Researcher: Which surface of the target does the binder cover?

Modeller: A patch made mostly of loops on dCTP deaminase from Haloarculaceae, where acidic side chains lie beside exposed hydrophobic ones. The binder is a helical minibinder of 93 residues. All the structures and binding outcomes here are computed, and none is measured.

Researcher: The target sequence is: MPSPVEFLDGLIHEPSQVDDDGVSLTAGQVYRITEAGQADFGGEEYADPATEPVDTERRDAADEYGWWELDAGTYLLAFNESLQSANVSFVLQPHERLLALGASHPTAHVTDVGPVPLSVPEAGVALKENAQVSRLVDTD

The starting binder is: SEEEELLRRVEKRQRNLRQALRRLYKLVEENKDDYPEIAEYVIEVARNAEIMFDYYFSYAYERGDLEGALETLRERMSDIFKIERAVRKIIQQ

Here is the predicted structure of the unmutated complex.
Amino acid sequence: MPSPVEFLDGLIHEPSQVDDDGVSLTAGQVYRITEAGQADFGGEEYADPATEPVDTERRDAADEYGWWELDAGTYLLAFNESLQSANVSFVLQPHERLLALGASHPTAHVTDVGPVPLSVPEAGVALKENAQVSRLVDTD
Amino acid sequence: SEEEELLRRVEKRQRNLRQALRRLYKLVEENKDDYPEIAEYVIEVARNAEIMFDYYFSYAYERGDLEGALETLRERMSDIFKIERAVRKIIQQ
Repeated sequence: MPSPVEFLDGLIHEPSQVDDDGVSLTAGQVYRITEAGQADFGGEEYADPATEPVDTERRDAADEYGWWELDAGTYLLAFNESLQSANVSFVLQPHERLLALGASHPTAHVTDVGPVPLSVPEAGVALKENAQVSRLVDTD
Repeated sequence: SEEEELLRRVEKRQRNLRQALRRLYKLVEENKDDYPEIAEYVIEVARNAEIMFDYYFSYAYERGDLEGALETLRERMSDIFKIERAVRKIIQQ
């Protein structure tokens, strides 16, 4: 079974992200949803929601990376990495660190790693740019 | 806009590249006394490739070819990871 890393581009630090079980994916951008989308039976009346990027804030002027300081709600989480796999699927699931913060995104079988809905708890969550927020793992 | 998103991606990838280089040079610094051949290898390979990267990136970026700029950053990052894997293999022998 091919490893997910063989199909991924955009890794931030491969030695830290890759282990025997799979690959950690990193937060690249967070979007707020500003206008509702819609869906129908056949897809001819489908429309994406409107979105805008959430800006990061550096906690120290010397920092290379900022933080997304997120209030409660649902966002779209986009990864730095892209998956180039038309013939092989993997399981995308929240990183245990993300779950420990009370945030989550759906677990799904995927052939690409497009944006996923990110649920933020009532207390909010802070995510640093490139935080490891998801796992891409082999199916059995 | 689409152009603004591409510029944001270019800038982020540049920051990630800087951090990848810092991690590589930190690894080299930590091991150069025990493995002096690592420092020679990394300096030689990184410097020789950097001139070509600077040329292709500047060419694409200054012409507004932001997808080309992203591709050169991707290729350079991939090269840095290959170098780091080679260094780690030497250390583990």

How do they meet?

Modeller: On binder helix 1, Lys12 and Arg15 pair with target Glu129, and Arg18 and Arg22 with target Glu64, while Asn16 hydrogen-bonds to target Tyr65 and Asn130. Helix 3 lies along the target from Asp9 to Pro15. Each round mutates the baseline, meaning the best binder so far.

Researcher: Do arginine 23 to asparagine and arginine 88 to methionine undermine what the starting binder does well?

Modeller: No, the pair is predicted to keep pace, and the baseline stays. Binder Arg23 hydrogen-bonds to the backbone of target Ile12 and rests against His13, while binder Arg88 touches target Pro15. Neither replacement can be placed reliably, so the tie is unexplained.

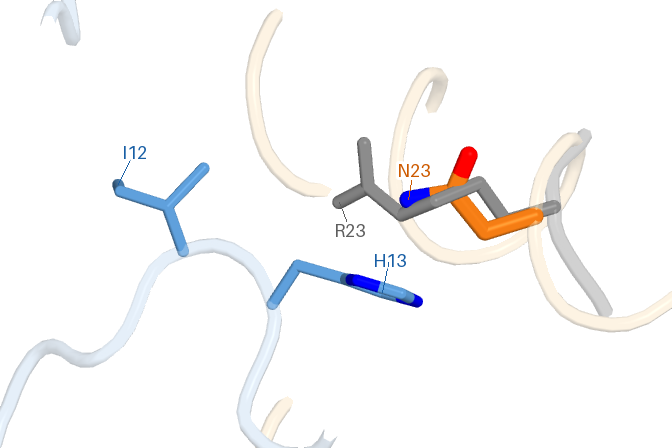
Arginine 23 to asparagine beside target Ile12 and His13, with the old side chain gray, the new one orange and target residues blue. Here and below, any dashes link polar atoms that lie close in one sampled model; the description keeps to bonds found in a majority of the models.

Researcher: Is serine 78 to arginine beneficial, detrimental or neutral?

Modeller: Beneficial in the prediction, and it joins the baseline. Neither side chain holds a steady target contact from this helix 3 position, and binder Lys12 loses its hydrogen bond to target Asn130. Extra positive charge may suit the acidic surface, but no direct contact explains the gain.

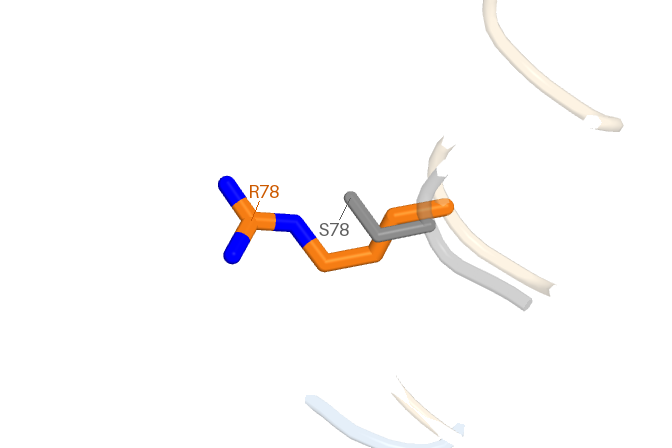
Serine 78 to arginine, with no target residue close enough to draw.

Researcher: Would you expect lysine 12 to asparagine to improve, impair or maintain binding?

Modeller: It likely impairs it, by a large predicted margin. Binder Lys12 hydrogen-bonds to target Asn80 and the backbone of Gly28, whereas the variant has no dependable pose. Asparagine probably lacks the reach and charge this site favors.

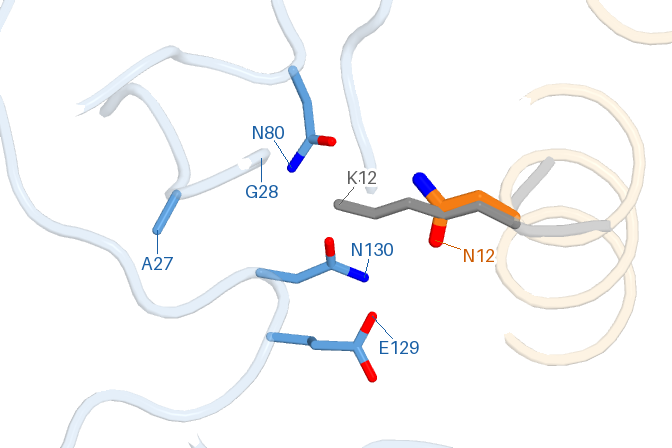
Lysine 12 to asparagine, overlaid on the baseline pose near target Gly28, Asn80 and Glu129.

Researcher: Would glutamate 84 to arginine be worth keeping?

Modeller: No, predicted binding declines sharply. On helix 3, Glu84 hydrogen-bonds to target His13 and lies against Pro15. Arginine leaves the pose uncertain, perhaps because a long, positive side chain fits poorly beside the binder's Arg85 and Arg88.

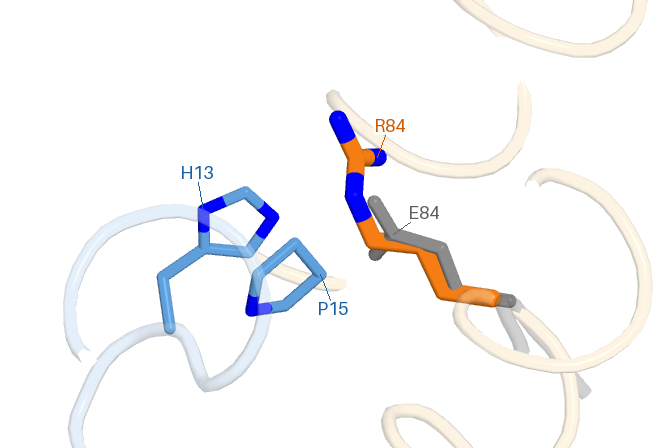
Glutamate 84 to arginine, overlaid on the baseline pose near target His13 and Pro15.

Researcher: Does lysine 12 to methionine, combined with glutamate 84 to arginine, undermine the baseline?

Modeller: Yes, severely in the prediction, and no reliable pose emerges. Methionine cannot supply lysine's hydrogen bonds to target Gly28 and Asn80. But binder Arg84 is already very damaging alone, so methionine's share is unknown.

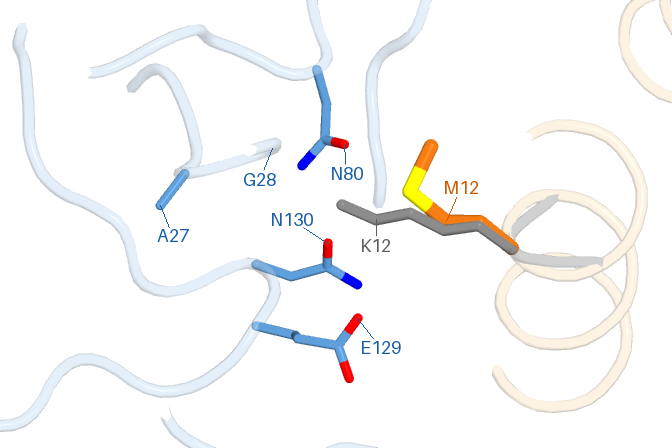
Lysine 12 to methionine, overlaid on the baseline pose near target Gly28, Asn80 and Glu129.

Researcher: How would you label arginine 13 to lysine with leucine 27 to tyrosine?

Modeller: Beneficial, as modelled, and both carry forward. Neither helix 1 position touches the target steadily before or after, and binder Arg74 loses its packing and salt bridge with target Asp9. The contacts do not account for the gain or single out either mutation.

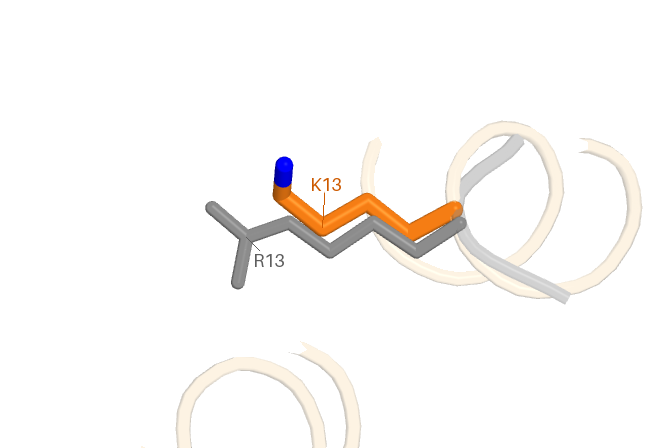
Arginine 13 to lysine, with no target residue within drawing range.

Researcher: What is your estimate for glutamine 19 to leucine with arginine 23 to leucine?

Modeller: They are predicted to improve binding, and both enter the baseline. On helix 1, Gln19 only grazes target Glu64 and Tyr65, whereas Leu19 nestles against target Ile12 and Tyr65. Binder Leu23 gives up arginine's backbone hydrogen bond but stays against target His13. Better hydrophobic packing plausibly outweighs the polar contacts lost here and elsewhere, though the credit belongs to the pair.

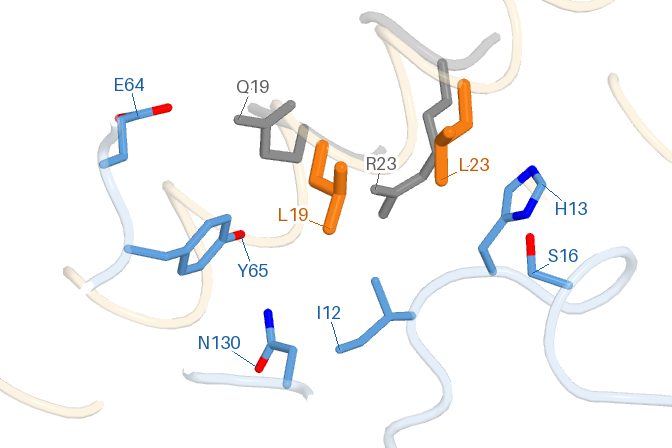
Glutamine 19 to leucine and arginine 23 to leucine, near target Ile12, His13, Glu64 and Tyr65.

Researcher: If tyrosine 56 to glutamate were adopted, would it earn its place?

Modeller: Not especially; predicted binding barely changes, so the baseline stands. Neither residue engages the target steadily from helix 2. Elsewhere, binder Arg74 regains its salt bridge to target Asp9, and binder Arg18 stops packing against target Glu64.

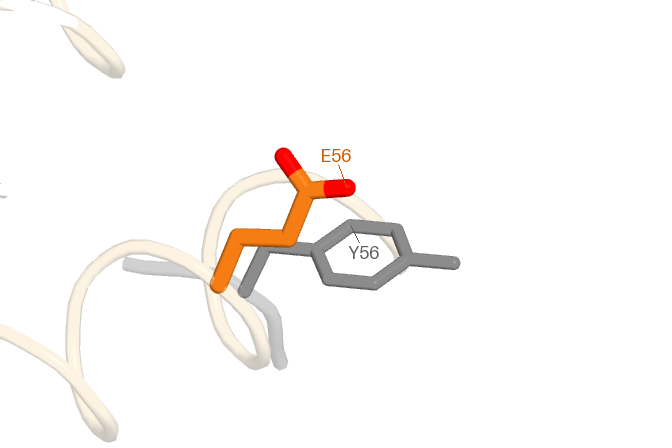
Tyrosine 56 to glutamate, with no target residue near enough to show.

Researcher: Do leucine 23 to asparagine and methionine 77 to isoleucine undermine the interface?

Modeller: Yes, the predicted loss is large. Binder Asn23 still meets target His13, but with a more polar surface. On helix 3, Met77 brushes target Leu11 and Ile12, while Ile77 makes no lasting contact. Either mutation could weaken the hydrophobic cover.

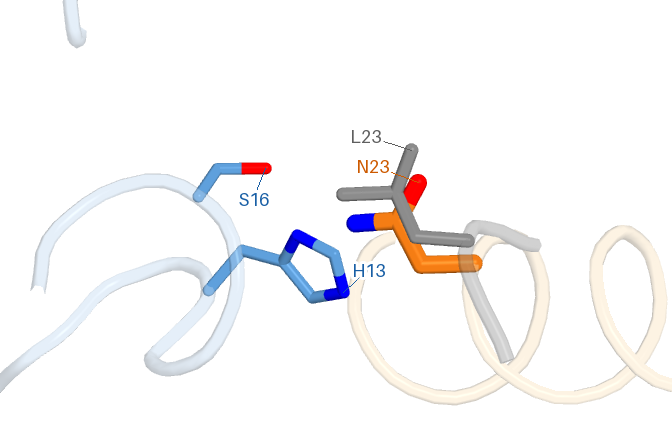
Leucine 23 to asparagine, beside target His13 and Ser16.

Researcher: Which label fits leucine 24 to arginine?

Modeller: Detrimental, and strongly so in the prediction. Binder Leu24 only skims target His13, and the variant cannot be positioned with confidence. So little contact is at stake that the charge may instead disturb the binder's own packing around helix 1.

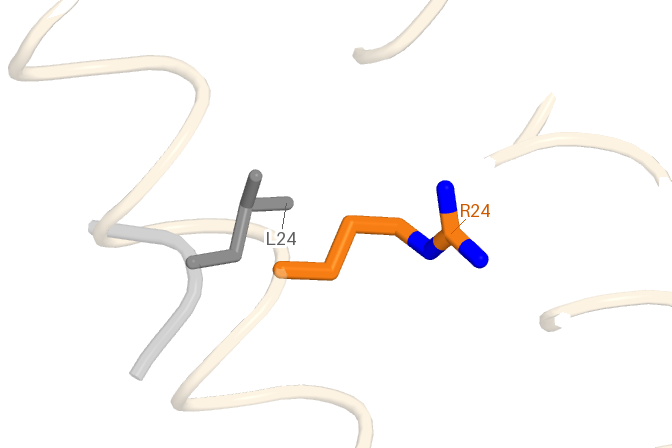
Leucine 24 to arginine, with no target residue close enough to appear.

Researcher: Should leucine 23 to methionine improve, impair or maintain binding?

Modeller: It is expected to impair it. Methionine still rests on target His13, but binder Lys12 loses its hydrogen bond to target Asn80, even as binder Arg74 pairs with target Asp9. With both side chains hydrophobic, leucine's shape seems to matter.

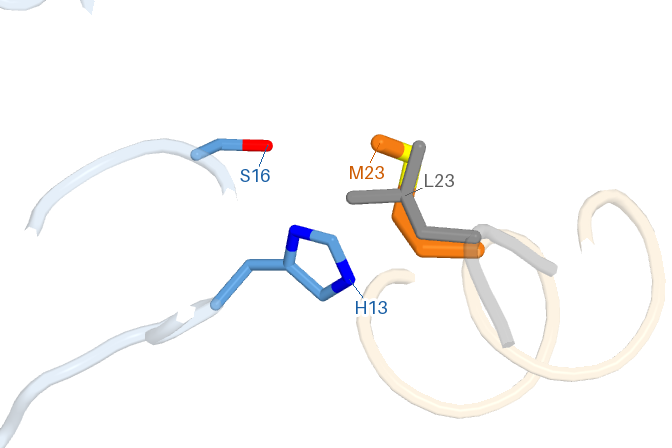
Leucine 23 to methionine, beside target His13 and Ser16.

Researcher: Would leucine 23 to isoleucine with arginine 88 to lysine be worth adopting?

Modeller: No, modelled binding falls steeply. The original residues lie against target His13 and Pro15 respectively, and their replacements have no trustworthy placement. Isoleucine branches nearer the backbone and lysine lacks arginine's flat tip, so either could spoil the fit.

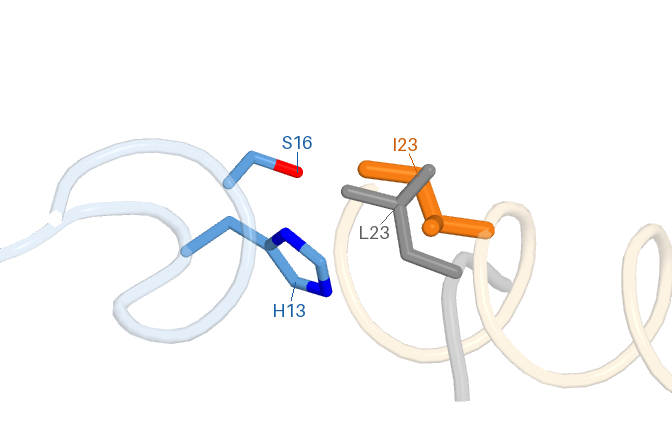
Leucine 23 to isoleucine, beside target His13 and Ser16.

Researcher: Do arginine 18 to lysine and isoleucine 80 to valine undercut the baseline?

Modeller: Yes, predicted binding is weaker. Binder Arg18 packs and forms a salt bridge with target Glu64, which Lys18 fails to hold despite its matching charge. Position 80 on helix 3 has no steady target contact either way, though valine could alter internal packing.

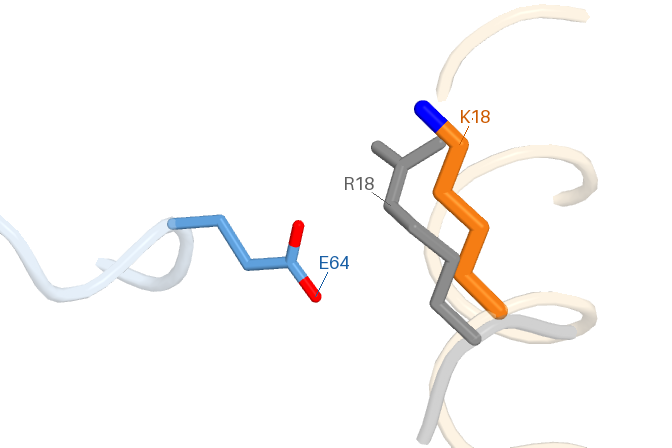
Arginine 18 to lysine, beside target Glu64.

Researcher: Beneficial, detrimental or neutral: arginine 85 to phenylalanine?

Modeller: Detrimental, with a large computed drop. Binder Arg85 forms a salt bridge with target Glu14, and with phenylalanine the pose is unresolved. A rigid, nonpolar ring is probably a poor neighbor for that carboxylate.

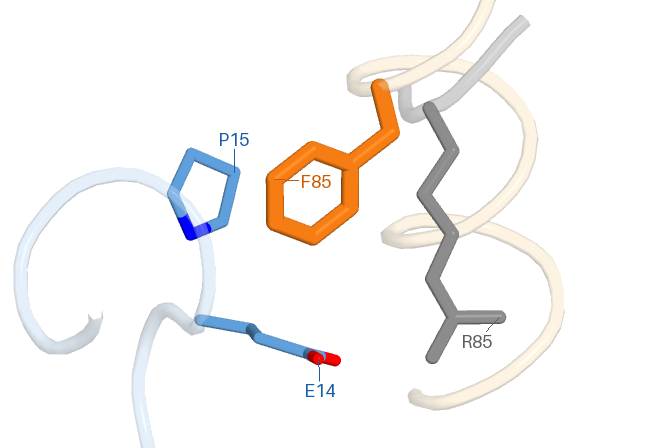
Arginine 85 to phenylalanine, beside target Glu14 and Pro15.

Researcher: What do you expect from arginine 88 to alanine?

Modeller: It likely impairs binding, heavily by the prediction. Binder Arg88 leans on target Pro15, and the alanine variant has no settled pose. Since methionine is tolerated in the first round, albeit with another mutation, length may matter more than charge.

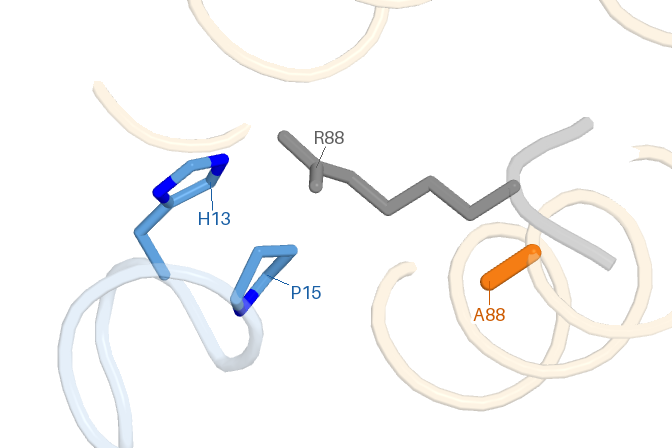
Arginine 88 to alanine, beside target His13 and Pro15.

Researcher: Are lysine 13 to histidine and arginine 18 to tyrosine worth keeping together?

Modeller: No, predicted binding declines greatly. Binder His13 loses lysine's faint touch on target Gly10, and binder Tyr18 loses arginine's hold on target Glu64. Binder Leu19 also slips off target Ile12. This again suggests Arg18 is useful, without isolating it.

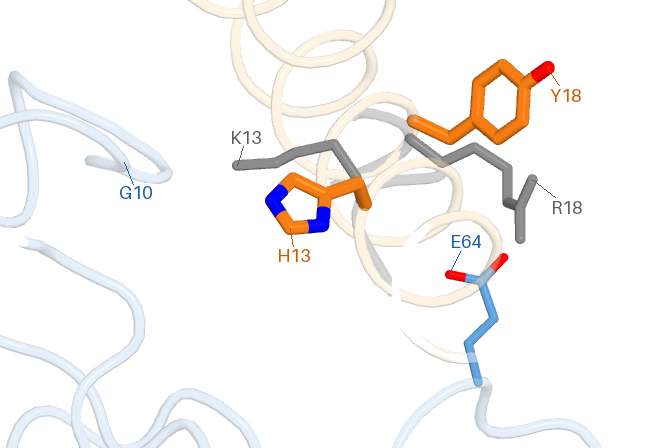
Lysine 13 to histidine and arginine 18 to tyrosine, near target Gly10 and Glu64.

Researcher: Does leucine 23 to isoleucine with arginine 85 to lysine undermine what already works?

Modeller: Yes, modelled binding is far poorer. Binder Leu23 covers target His13 and binder Arg85 pairs with target Glu14, but the variant's placement is uncertain. Both designs with Ile23 fare badly, which casts suspicion on it, although each carries another mutation.

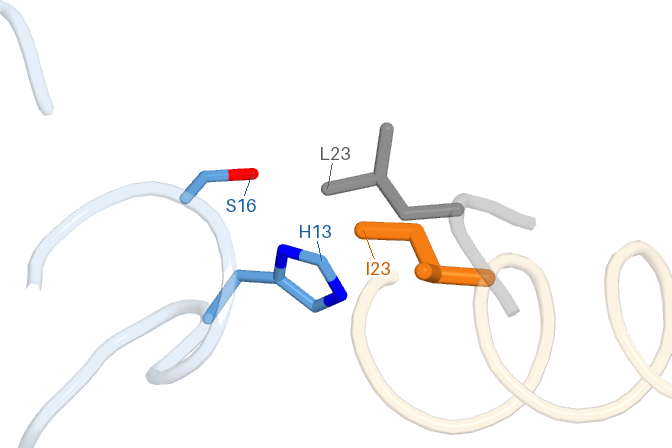
Leucine 23 to isoleucine, shown with target His13 and Ser16.

Researcher: What label would you give glutamate 84 to threonine?

Modeller: Beneficial by prediction, and it becomes the baseline. Threonine drops the contacts with target His13 but stays against Pro15. Binder Lys12 gains a salt bridge to target Glu129, Asn16 a hydrogen bond to target Asn80, and Ala20 packing against target Ile12. Losses include the salt bridge from binder Arg85 to target Glu14, so that bond appears dispensable. A small, neutral residue may let the binder seat better.

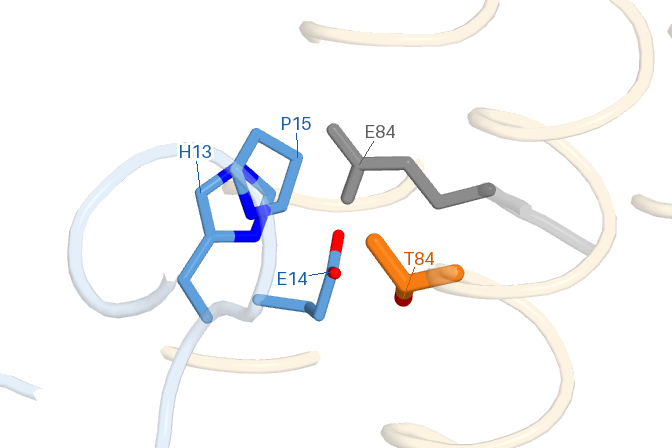
Glutamate 84 to threonine, beside target His13, Glu14 and Pro15.

Researcher: Is alanine 20 to serine likely to improve, impair or maintain binding?

Modeller: It is predicted to maintain it, so alanine stays. On helix 1, serine trades packing against target Ile12 for a hydrogen bond to its backbone, while binder Arg22 loses its salt bridge to target Glu64. The changes may roughly cancel.

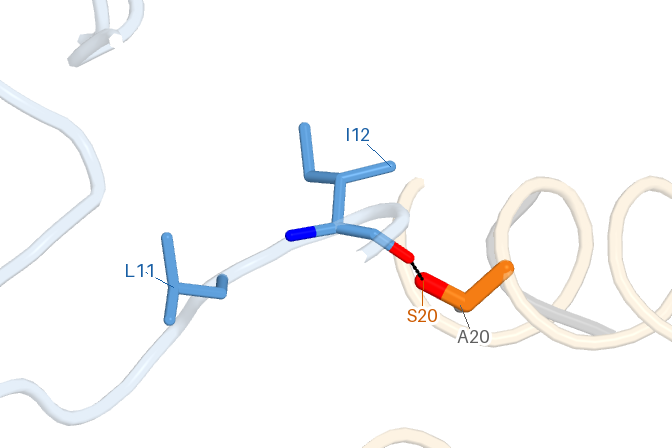
Alanine 20 to serine, beside target Leu11 and Ile12.

Researcher: Which design comes out best overall?

Modeller: The one combining serine 78 to arginine, arginine 13 to lysine, leucine 27 to tyrosine, glutamine 19 to leucine, arginine 23 to leucine and glutamate 84 to threonine. Its predicted binding is far better than the starting binder's, and its interface is modelled with confidence.

Its sequence is: SEEEELLRRVEKKQRNLRLALRLLYKYVEENKDDYPEIAEYVIEVARNAEIMFDYYFSYAYERGDLEGALETLRERMRDIFKITRAVRKIIQQ

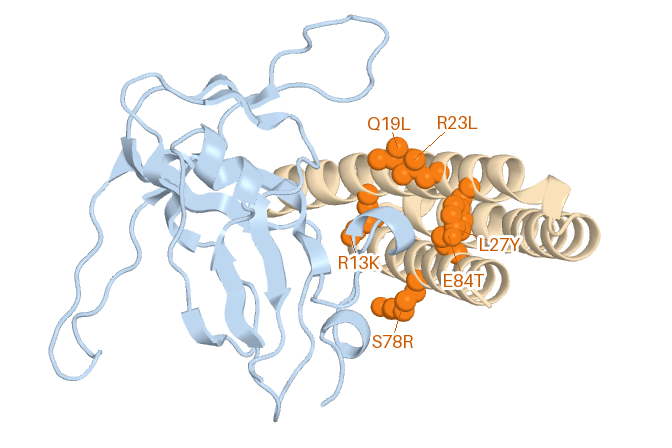
The whole final complex, with the target pale blue, the binder pale orange and side chains that differ from the start as orange spheres.

Researcher: What does this target want from a binder?

Modeller: The predictions favor a hydrophobic center with polar and positive residues around it. In the center, binder Leu19, Ala20 and Met77 meet target Ile12, binder Leu23 and Tyr27 cover target His13, and binder Phe81 lies against target Val5, Leu11 and Glu14. Binder Asn16 adds hydrogen bonds to target Tyr65, Asn80 and Asn130.

Around that, they favor long, positive side chains: Lys12 and Arg15 facing target Glu129, Arg18 and Arg22 facing target Glu64, Arg78 facing target Asp9, and Arg85 and Arg88 against target Glu14. At binder position 84, beside target Pro15, small and neutral threonine does best of those tried.

In the binder, they disfavor asparagine at 12, methionine at 23, arginine at 24 or 84, phenylalanine at 85 and alanine at 88. Even conservative swaps at the interface, such as arginine to lysine or leucine to isoleucine, deserve caution, though that evidence comes only from paired mutations.